# A minibinder against glutathione S-transferase epsilon1

Our target is glutathione S-transferase epsilon1, from Ditrysia.

Target sequence: MSIKLYKMDPSPPARAAMLACEIFNVQAEFIDVNLAAGEHLKPEYLKLNPCHTVPVLVDGDLILHDSQAILMYLADTYGNNSALYPKEVKQRALVNQKLFFNSSVLFPRLRNVTYPIFMKGAKGVTEDQLNDIEDAYKLLETFLSKTKYLAGNNITIADIAAFTTVSGLFYINPLKVESYPKLNAWAKEMENKPYCQKLNAPGATFLGEFVKKAISQQS

Starting binder: MEKLRREIRQIVRDNLRKFVSYVPFLMAFVVLGKRGAVEAAGDDIDEEALEPTPEEIADILERALKVFRMNVTRVTKRAIKQYEEEEAAAN

The two are predicted to dock like this:
Amino acid sequence: MSIKLYKMDPSPPARAAMLACEIFNVQAEFIDVNLAAGEHLKPEYLKLNPCHTVPVLVDGDLILHDSQAILMYLADTYGNNSALYPKEVKQRALVNQKLFFNSSVLFPRLRNVTYPIFMKGAKGVTEDQLNDIEDAYKLLETFLSKTKYLAGNNITIADIAAFTTVSGLFYINPLKVESYPKLNAWAKEMENKPYCQKLNAPGATFLGEFVKKAISQQS
Amino acid sequence: MEKLRREIRQIVRDNLRKFVSYVPFLMAFVVLGKRGAVEAAGDDIDEEALEPTPEEIADILERALKVFRMNVTRVTKRAIKQYEEEEAAAN
Repeated sequence: MSIKLYKMDPSPPARAAMLACEIFNVQAEFIDVNLAAGEHLKPEYLKLNPCHTVPVLVDGDLILHDSQAILMYLADTYGNNSALYPKEVKQRALVNQKLFFNSSVLFPRLRNVTYPIFMKGAKGVTEDQLNDIEDAYKLLETFLSKTKYLAGNNITIADIAAFTTVSGLFYINPLKVESYPKLNAWAKEMENKPYCQKLNAPGATFLGEFVKKAISQQS
Repeated sequence: MEKLRREIRQIVRDNLRKFVSYVPFLMAFVVLGKRGAVEAAGDDIDEEALEPTPEEIADILERALKVFRMNVTRVTKRAIKQYEEEEAAAN
């Protein structure tokens, strides 16, 4: 009947799915799941998603976890042959490559900092964590020196997913603009998208201010 | 001008709803953080001591308000810029 998206605003993967719903005009009911209160571990949620993660999309009899799988599904199902996720095999492979870069490289480096802070009461960040983030910026700059967007010269769902992660990384390790001009330009363009202002910025600001507080308390 | 004023009021209302929704979330994070610190120290858990103090509640509200202010400022500046560009194009 109705499409449902279980989400948490501070979560970049959840925000990526929220952005996809907006971009593809999917009328989804957004349902908050408070991970800090353990709502993701309750039996009702575990029946829905045994991985106990957000986001989760429910579309009829389909229950789909993993934000990037959700982006692919929404683009193919509701995107009306959108250029954001091309059908042409080589173009699609390049988008998939950068989606996996986000899930395998970018997001883990964000989560490595944020999870201890939010879930374990950790204060501060280590130099190794900052260096891992800086190395990710170098890779992003290299990619964006070759093409205007991550997967080519047109925006794709890979840019949507990666930007939700990058906007969190910037609060932990502020970008040295002179070192990363292409990354800076890309991030500014993404930030200025109306859908990002509406659905990414509030959660990213929330995440960022909490992380900045934890960092400032580092002895 | 009237359209801009209505848009700004809607931005404020939408962000006020987000402010209200973030407070319980922040309270849960304070409890979770306290629990993590007690467990890391090897101490026994006193569930009542994990509740936010009045000072922590004040800090939670201050942080939620900061996020609200930052978001409202960002979106209203964009709306004003859009209005000014439309006025310039009409002249």

Every structure and outcome here is predicted by computation, not measured in an experiment.

## The edges of the interface

We begin with Asn71Tyr/Val75Ser, on the binder's second helix. Following these mutations, the binder is predicted to bind more weakly. Asn71 hydrogen-bonds to the target's Thr205; tyrosine trades that for a bond to the backbone of target Ala201. Serine loses valine's faint touch on target Gln197. We can't separate the two effects, and the starting design remains our baseline, the design to beat.

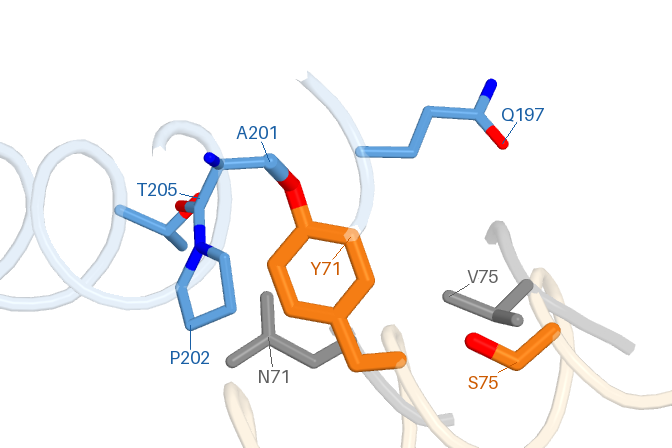
Asn71Tyr/Val75Ser, with old side chains in gray, new ones in orange, and target Gln197, Ala201, Pro202 and Thr205 in blue. These views use one predicted model apiece and draw its polar contacts as dashes; a bond that most other predictions lack is treated as absent in the text.

Now take Gly33His/Gly36Gln, on the first helix. Seemingly, this variant's modelled affinity is higher than the baseline's. The glycines only graze the target, whereas His33 hydrogen-bonds to the backbone of its Phe118, and Gln36 to that of its Met119. Both also add packing. Presumably it pays to have side chains that can reach this exposed backbone, though either might supply most of the gain. We carry both forward.

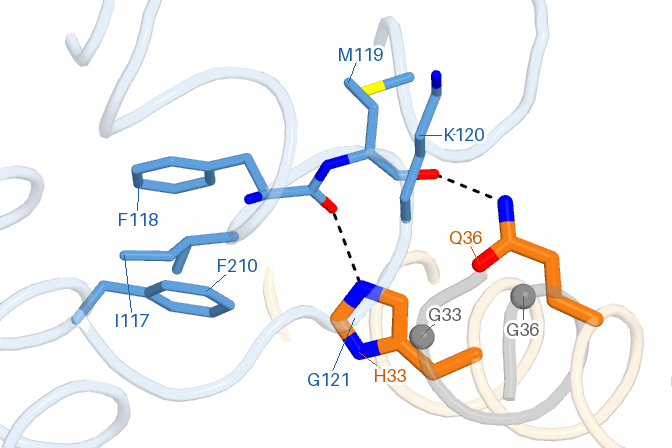
Gly33His/Gly36Gln beside target Phe118, Met119, Lys120 and Gly121.

## Around the target's Asp9 and Gln197

Our next candidate is Tyr22Phe/Leu26Gln, also on the first helix. Its predicted grip is looser than before. Without the hydroxyl, position 22 keeps its packing but loses hydrogen bonds to the target's Asp9 and Gly203 backbone. Leu26 lies against target Phe206 and Phe210, while the more polar glutamine holds only Phe206. Either loss could matter, and we keep neither mutation.

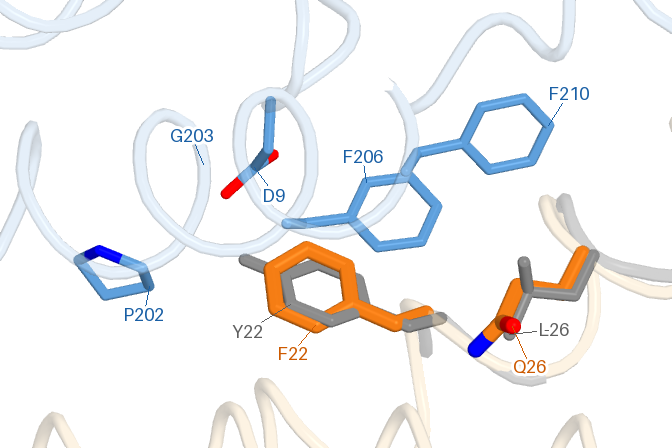
Tyr22Phe/Leu26Gln with target Asp9, Gly203, Phe206 and Phe210.

Following Lys18Arg, a turn earlier on that helix, the binder is expected to bind about as strongly as before. Lysine forms a salt bridge with the target's Asp9 but sits near its positively charged Lys7. Arginine leaves both and hydrogen-bonds to the backbone of target Lys198. It looks like an even trade, and the baseline stands.

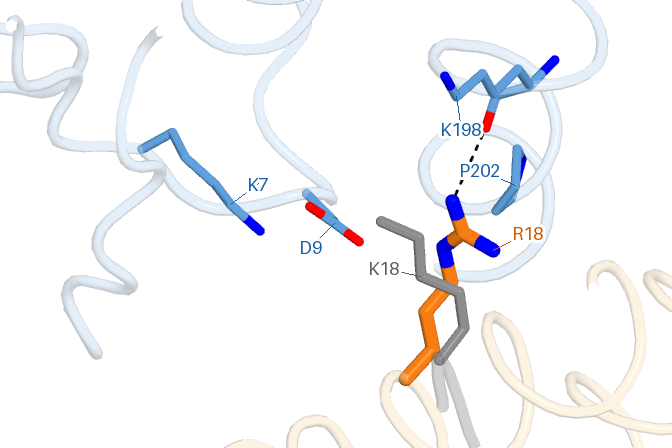
Lys18Arg among target Lys7, Asp9, Lys198 and Pro202.

Back on the second helix, consider Val75Gln. Its computed affinity appears higher than the baseline's. Valine hardly reaches the target's Gln197; glutamine rests against it and hydrogen-bonds to its backbone. This mutation comes alone, so we can credit it, and the likely reason is an amide on a side chain long enough to span the gap. Gln75 joins the baseline.

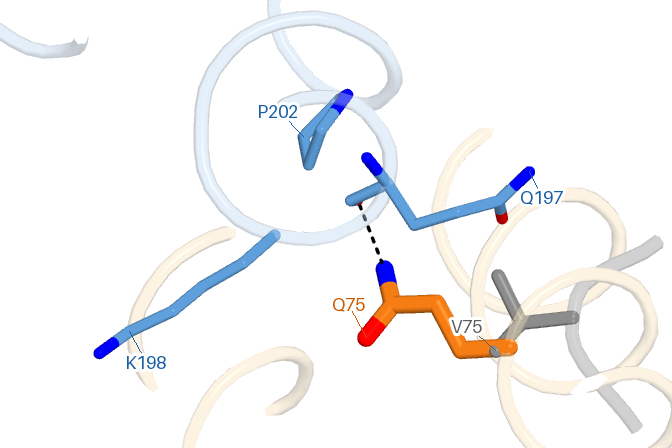
Val75Gln next to target Gln197, Lys198 and Pro202.

## The aromatic patch and its polar surroundings

With Phe29Tyr/Asp59Phe we change both helices, and the modelled grip is looser than before. Phe29 nestles against the target's Ala36, Phe118 and Phe210. Tyrosine gains a hydrogen bond to the backbone of target Ile117 but lets go of Ala36. At binder position 59, a salt bridge to target Lys213 becomes simple packing. The new contacts apparently don't repay the old, so we drop the pair.

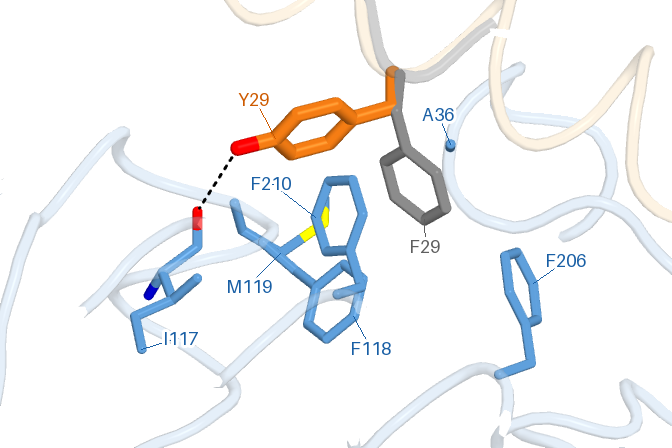
Phe29Tyr with target Ala36, Ile117, Phe118 and Phe210.

Following Lys66Arg, on the second helix, the binder is predicted to bind about as well as it did. Both side chains lie along the target's Glu209 and form a salt bridge with it. Either positive residue seems able to do this job, and we stay with lysine.

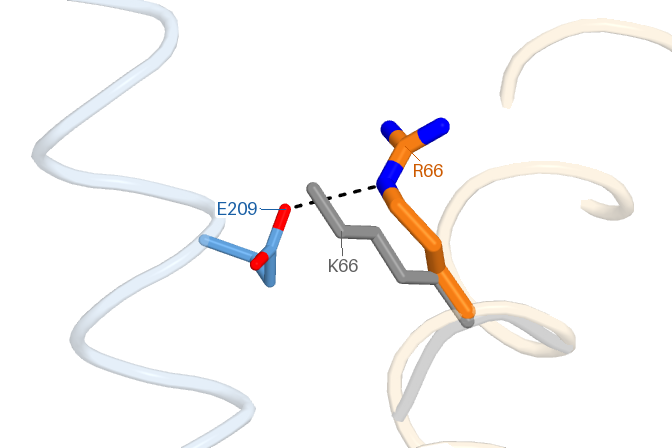
Lys66Arg opposite target Glu209.

What about Tyr22Asp? Seemingly, its computed affinity is about the same as the baseline's. Tyrosine hydrogen-bonds to the target's Asp9 and Gly203 backbone and leans on its Pro202 and Phe206. Aspartate retains only the Phe206 contact. Some packing appears elsewhere, but the contacts don't really explain this tolerance. We keep Tyr22, noting that its hydrogen bonds look dispensable.

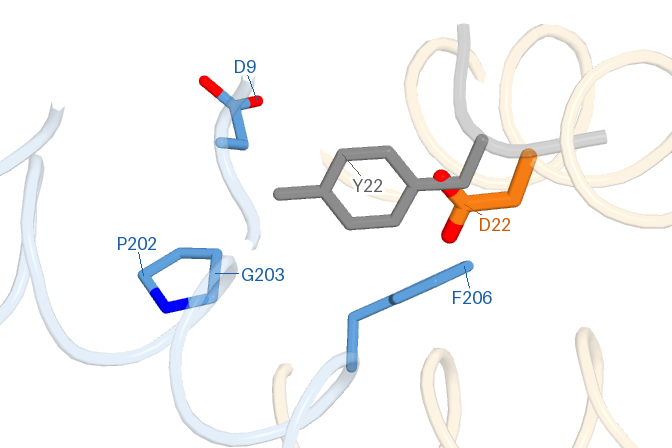
Tyr22Asp near target Asp9, Pro202, Gly203 and Phe206.

Next is Asp59Trp/Arg63Ala, on the second helix, and its expected grip is looser than before. Tryptophan settles against the target's Phe210 and Lys213 but gives up aspartate's salt bridge to that lysine. Arg63 touches those same target residues, while alanine makes no lasting contact. The binder's Leu26 also slips off target Phe210. Bulk at 59 may not make up for these losses, and the baseline holds.

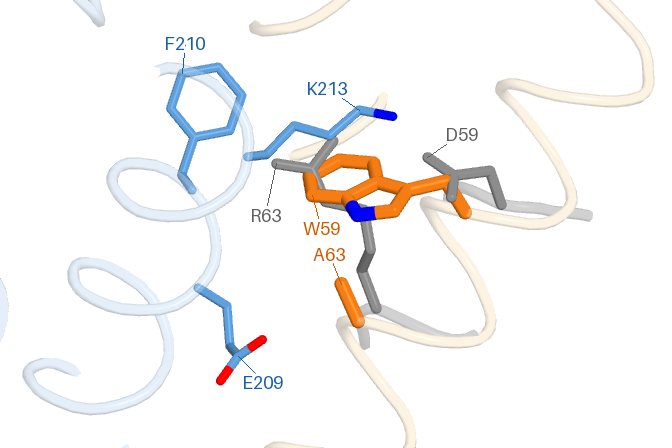
Asp59Trp/Arg63Ala beside target Glu209, Phe210 and Lys213.

Following Asn15Asp/Phe29Gly, on the first helix, the binder is predicted to bind far more weakly. Position 15 only brushes the target's Pro202 either way. Glycine at 29, however, abandons target Phe118 and Phe210 and scarcely reaches Ala36. An emptied hydrophobic site and glycine's poor fit in helices are plausible causes, though the added charge isn't tested separately. Neither mutation goes forward.

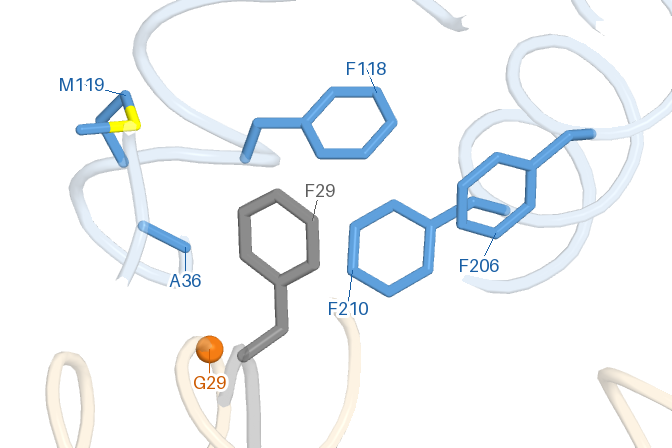
Phe29Gly facing target Ala36, Phe118 and Phe210.

Now we pair mutations across the helices in Leu26Gln/Arg78Glu. The modelled affinity appears lower than the baseline's. Again, glutamine at 26 loses leucine's contact with target Phe210. At 78, an arginine skimming the target's surface becomes a glutamate resting on its Asn192. Both candidates containing Gln26 fall behind, which suggests a hydrophobic preference there without isolating it. The baseline is unchanged.

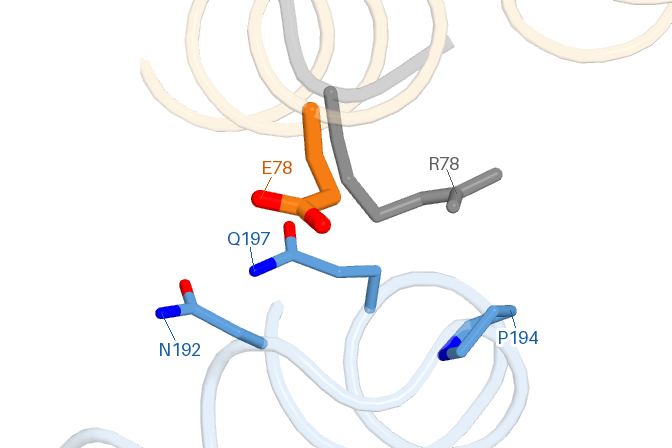
Arg78Glu near target Asn192, Pro194 and Gln197.

## Beside the target's Phe118 and Met119

For Lys18Arg/Phe29Leu, the predicted grip is tighter than before. Here Arg18 keeps the salt bridge to target Asp9 while bonding to the backbone of target Lys198. Leu29 preserves phenylalanine's partners, and the binder's neighbouring Phe25 now reaches target Ala36 and Phe118. Perhaps the smaller leucine makes room for it. Lys18Arg alone changes little on an earlier baseline, which points to leucine or to the combination. We adopt both.

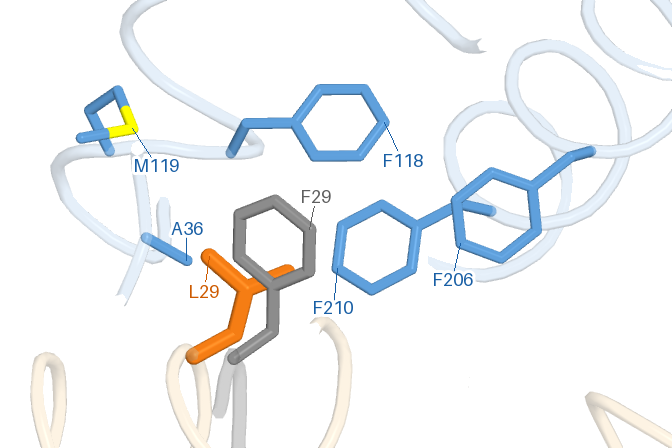
Phe29Leu among target Ala36, Phe118, Phe206 and Phe210.

Following Gln36Arg, further along the first helix, the binder is expected to bind about as strongly as before. Both residues hydrogen-bond to the backbone of the target's Met119. That bond needs no charge, which may be why arginine adds nothing evident. Gln36 stays.

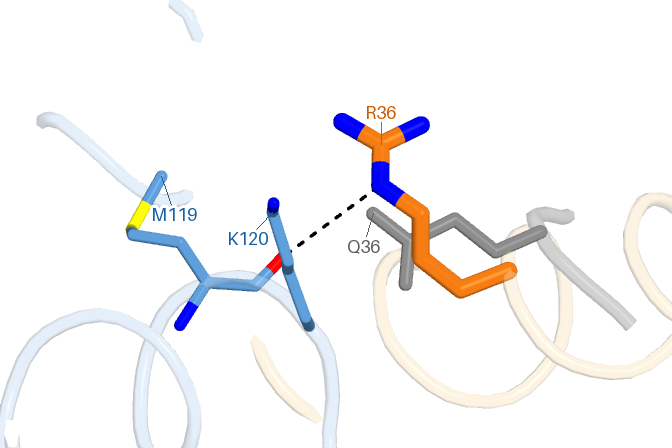
Gln36Arg alongside target Met119 and Lys120.

## Along the target helix bearing Phe206

Let's turn to Arg63Phe. Seemingly, its computed affinity is higher than the baseline's. Arginine touches the target's Phe210 and Lys213, putting like charges close together. Phenylalanine lies against target Phe206, Glu209 and Phe210. We can infer a benefit from covering more of the aromatic patch, from removing the repulsion, or from both. Phe63 enters the baseline.

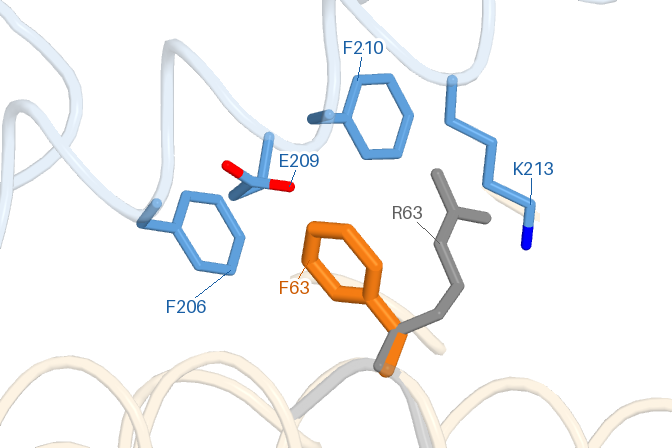
Arg63Phe with target Phe206, Glu209, Phe210 and Lys213.

On the same binder helix comes Phe63Asn/Arg74Trp, whose modelled grip is far looser than before. The small, polar Asn63 leaves the aromatic patch and only grazes target Lys213. Arg74 rests on the target's Ala201 and hydrogen-bonds to its Thr205, whereas tryptophan finds no stable partner. Both positions lose their hold, so we can't apportion the blame, and we keep the baseline.

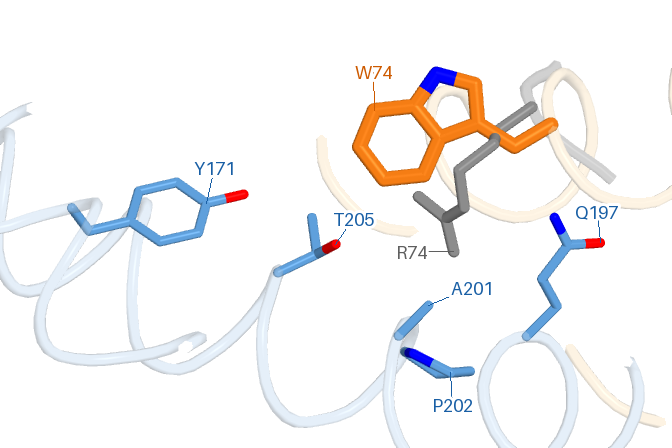
Arg74Trp near target Gln197, Ala201 and Thr205.

Following Leu26Tyr/Asn71Ser, the binder is predicted to bind more weakly. Tyr26 keeps leucine's packing against the target's Phe206 and Phe210 and adds a hydrogen bond to its Lys213. The shorter Ser71 loses asparagine's bond to target Thr205 and most of its contact with Pro202. That loss may outweigh the gain, although tyrosine's bulk could carry its own cost. We set both aside.

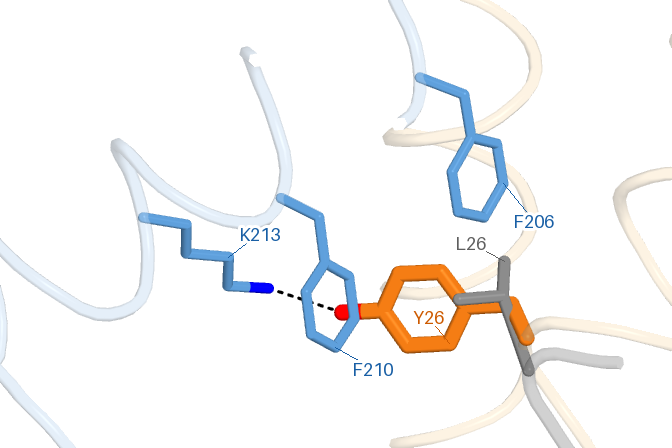
Leu26Tyr beside target Phe206, Phe210 and Lys213.

## Near the target's Asn34 and Ala36

For Ala28Leu/Phe63Asn, the expected grip is much looser than before. On the first helix, leucine meets the same target residues as alanine, Ala36 and Ala37. Asn63 again gives up phenylalanine's packing, and the binder's Tyr22 parts from target Asp9. Phe63Asn is common to two large drops, making it the likelier cause, though it never appears alone. Neither mutation is kept.

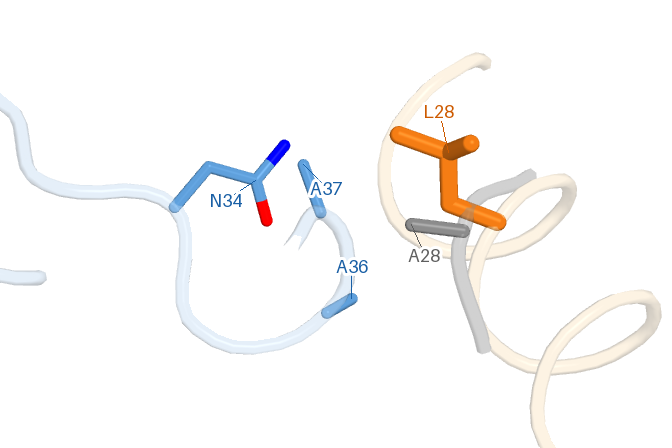
Ala28Leu next to target Asn34, Ala36 and Ala37.

Now consider Phe25Tyr, on the first helix. Its computed affinity appears about equal to the baseline's. Either ring contacts the target's Met8, Asn34, Ala36, Phe118 and Phe206, and the hydroxyl adds no hydrogen bond to the target. The ring seems to do the work, and we retain phenylalanine.

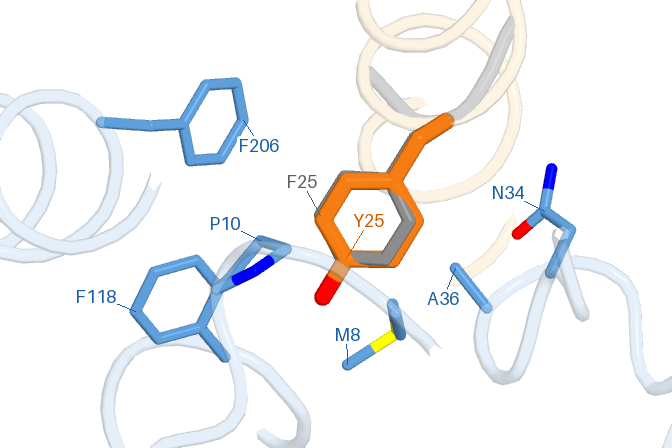
Phe25Tyr among target Met8, Asn34, Ala36, Phe118 and Phe206.

## The interface as a whole

Our best design carries Lys18Arg/Phe29Leu/Gly33His/Gly36Gln/Arg63Phe/Val75Gln. It is predicted to bind far better than the start, and its interface is modelled with confidence.

Its sequence: MEKLRREIRQIVRDNLRRFVSYVPFLMALVVLHKRQAVEAAGDDIDEEALEPTPEEIADILEFALKVFRMNVTRQTKRAIKQYEEEEAAAN

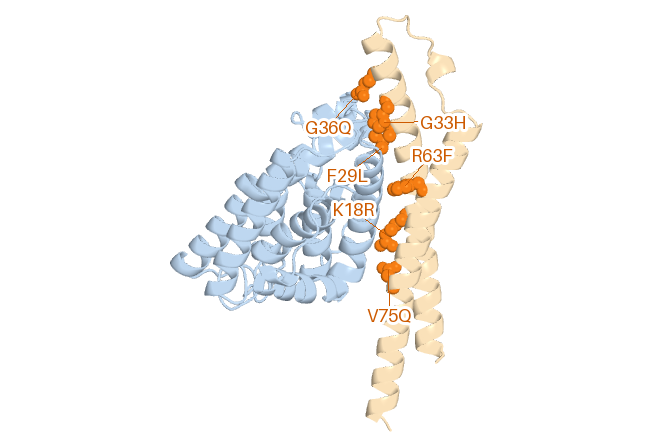
The whole final complex, with the target pale blue, the binder pale orange, and side chains that differ from the start as orange spheres.

So what does this target want? The predictions favor a hydrophobic centre over its Phe118, Phe206 and Phe210. On the binder, that means an aromatic ring at 25, leucines at 26 and 29, and phenylalanine at 63, flanked by Ala28, Leu32, Val67 and Met70.

Around that centre, they favor polar side chains that reach the target's backbone: binder His33 and Gln36 along the target's Phe118 to Gly121 stretch, Gln75 at its Gln197, and Arg18 at its Lys198. The best design also keeps Asn71 and Arg74 bonded to target Thr205, and a positive residue at 66 facing target Glu209. Binder position 22 is more forgiving than its contacts suggest.

They disfavor glycine at binder position 29, glutamine at 26, a small residue at 63, hydrophobic replacements for Asp59, and mutations that break the bonds to target Thr205, although all these warnings come from paired mutations. In short, the predictions favor covering the aromatic patch with well-fitting nonpolar side chains and placing hydrogen bonds around its rim.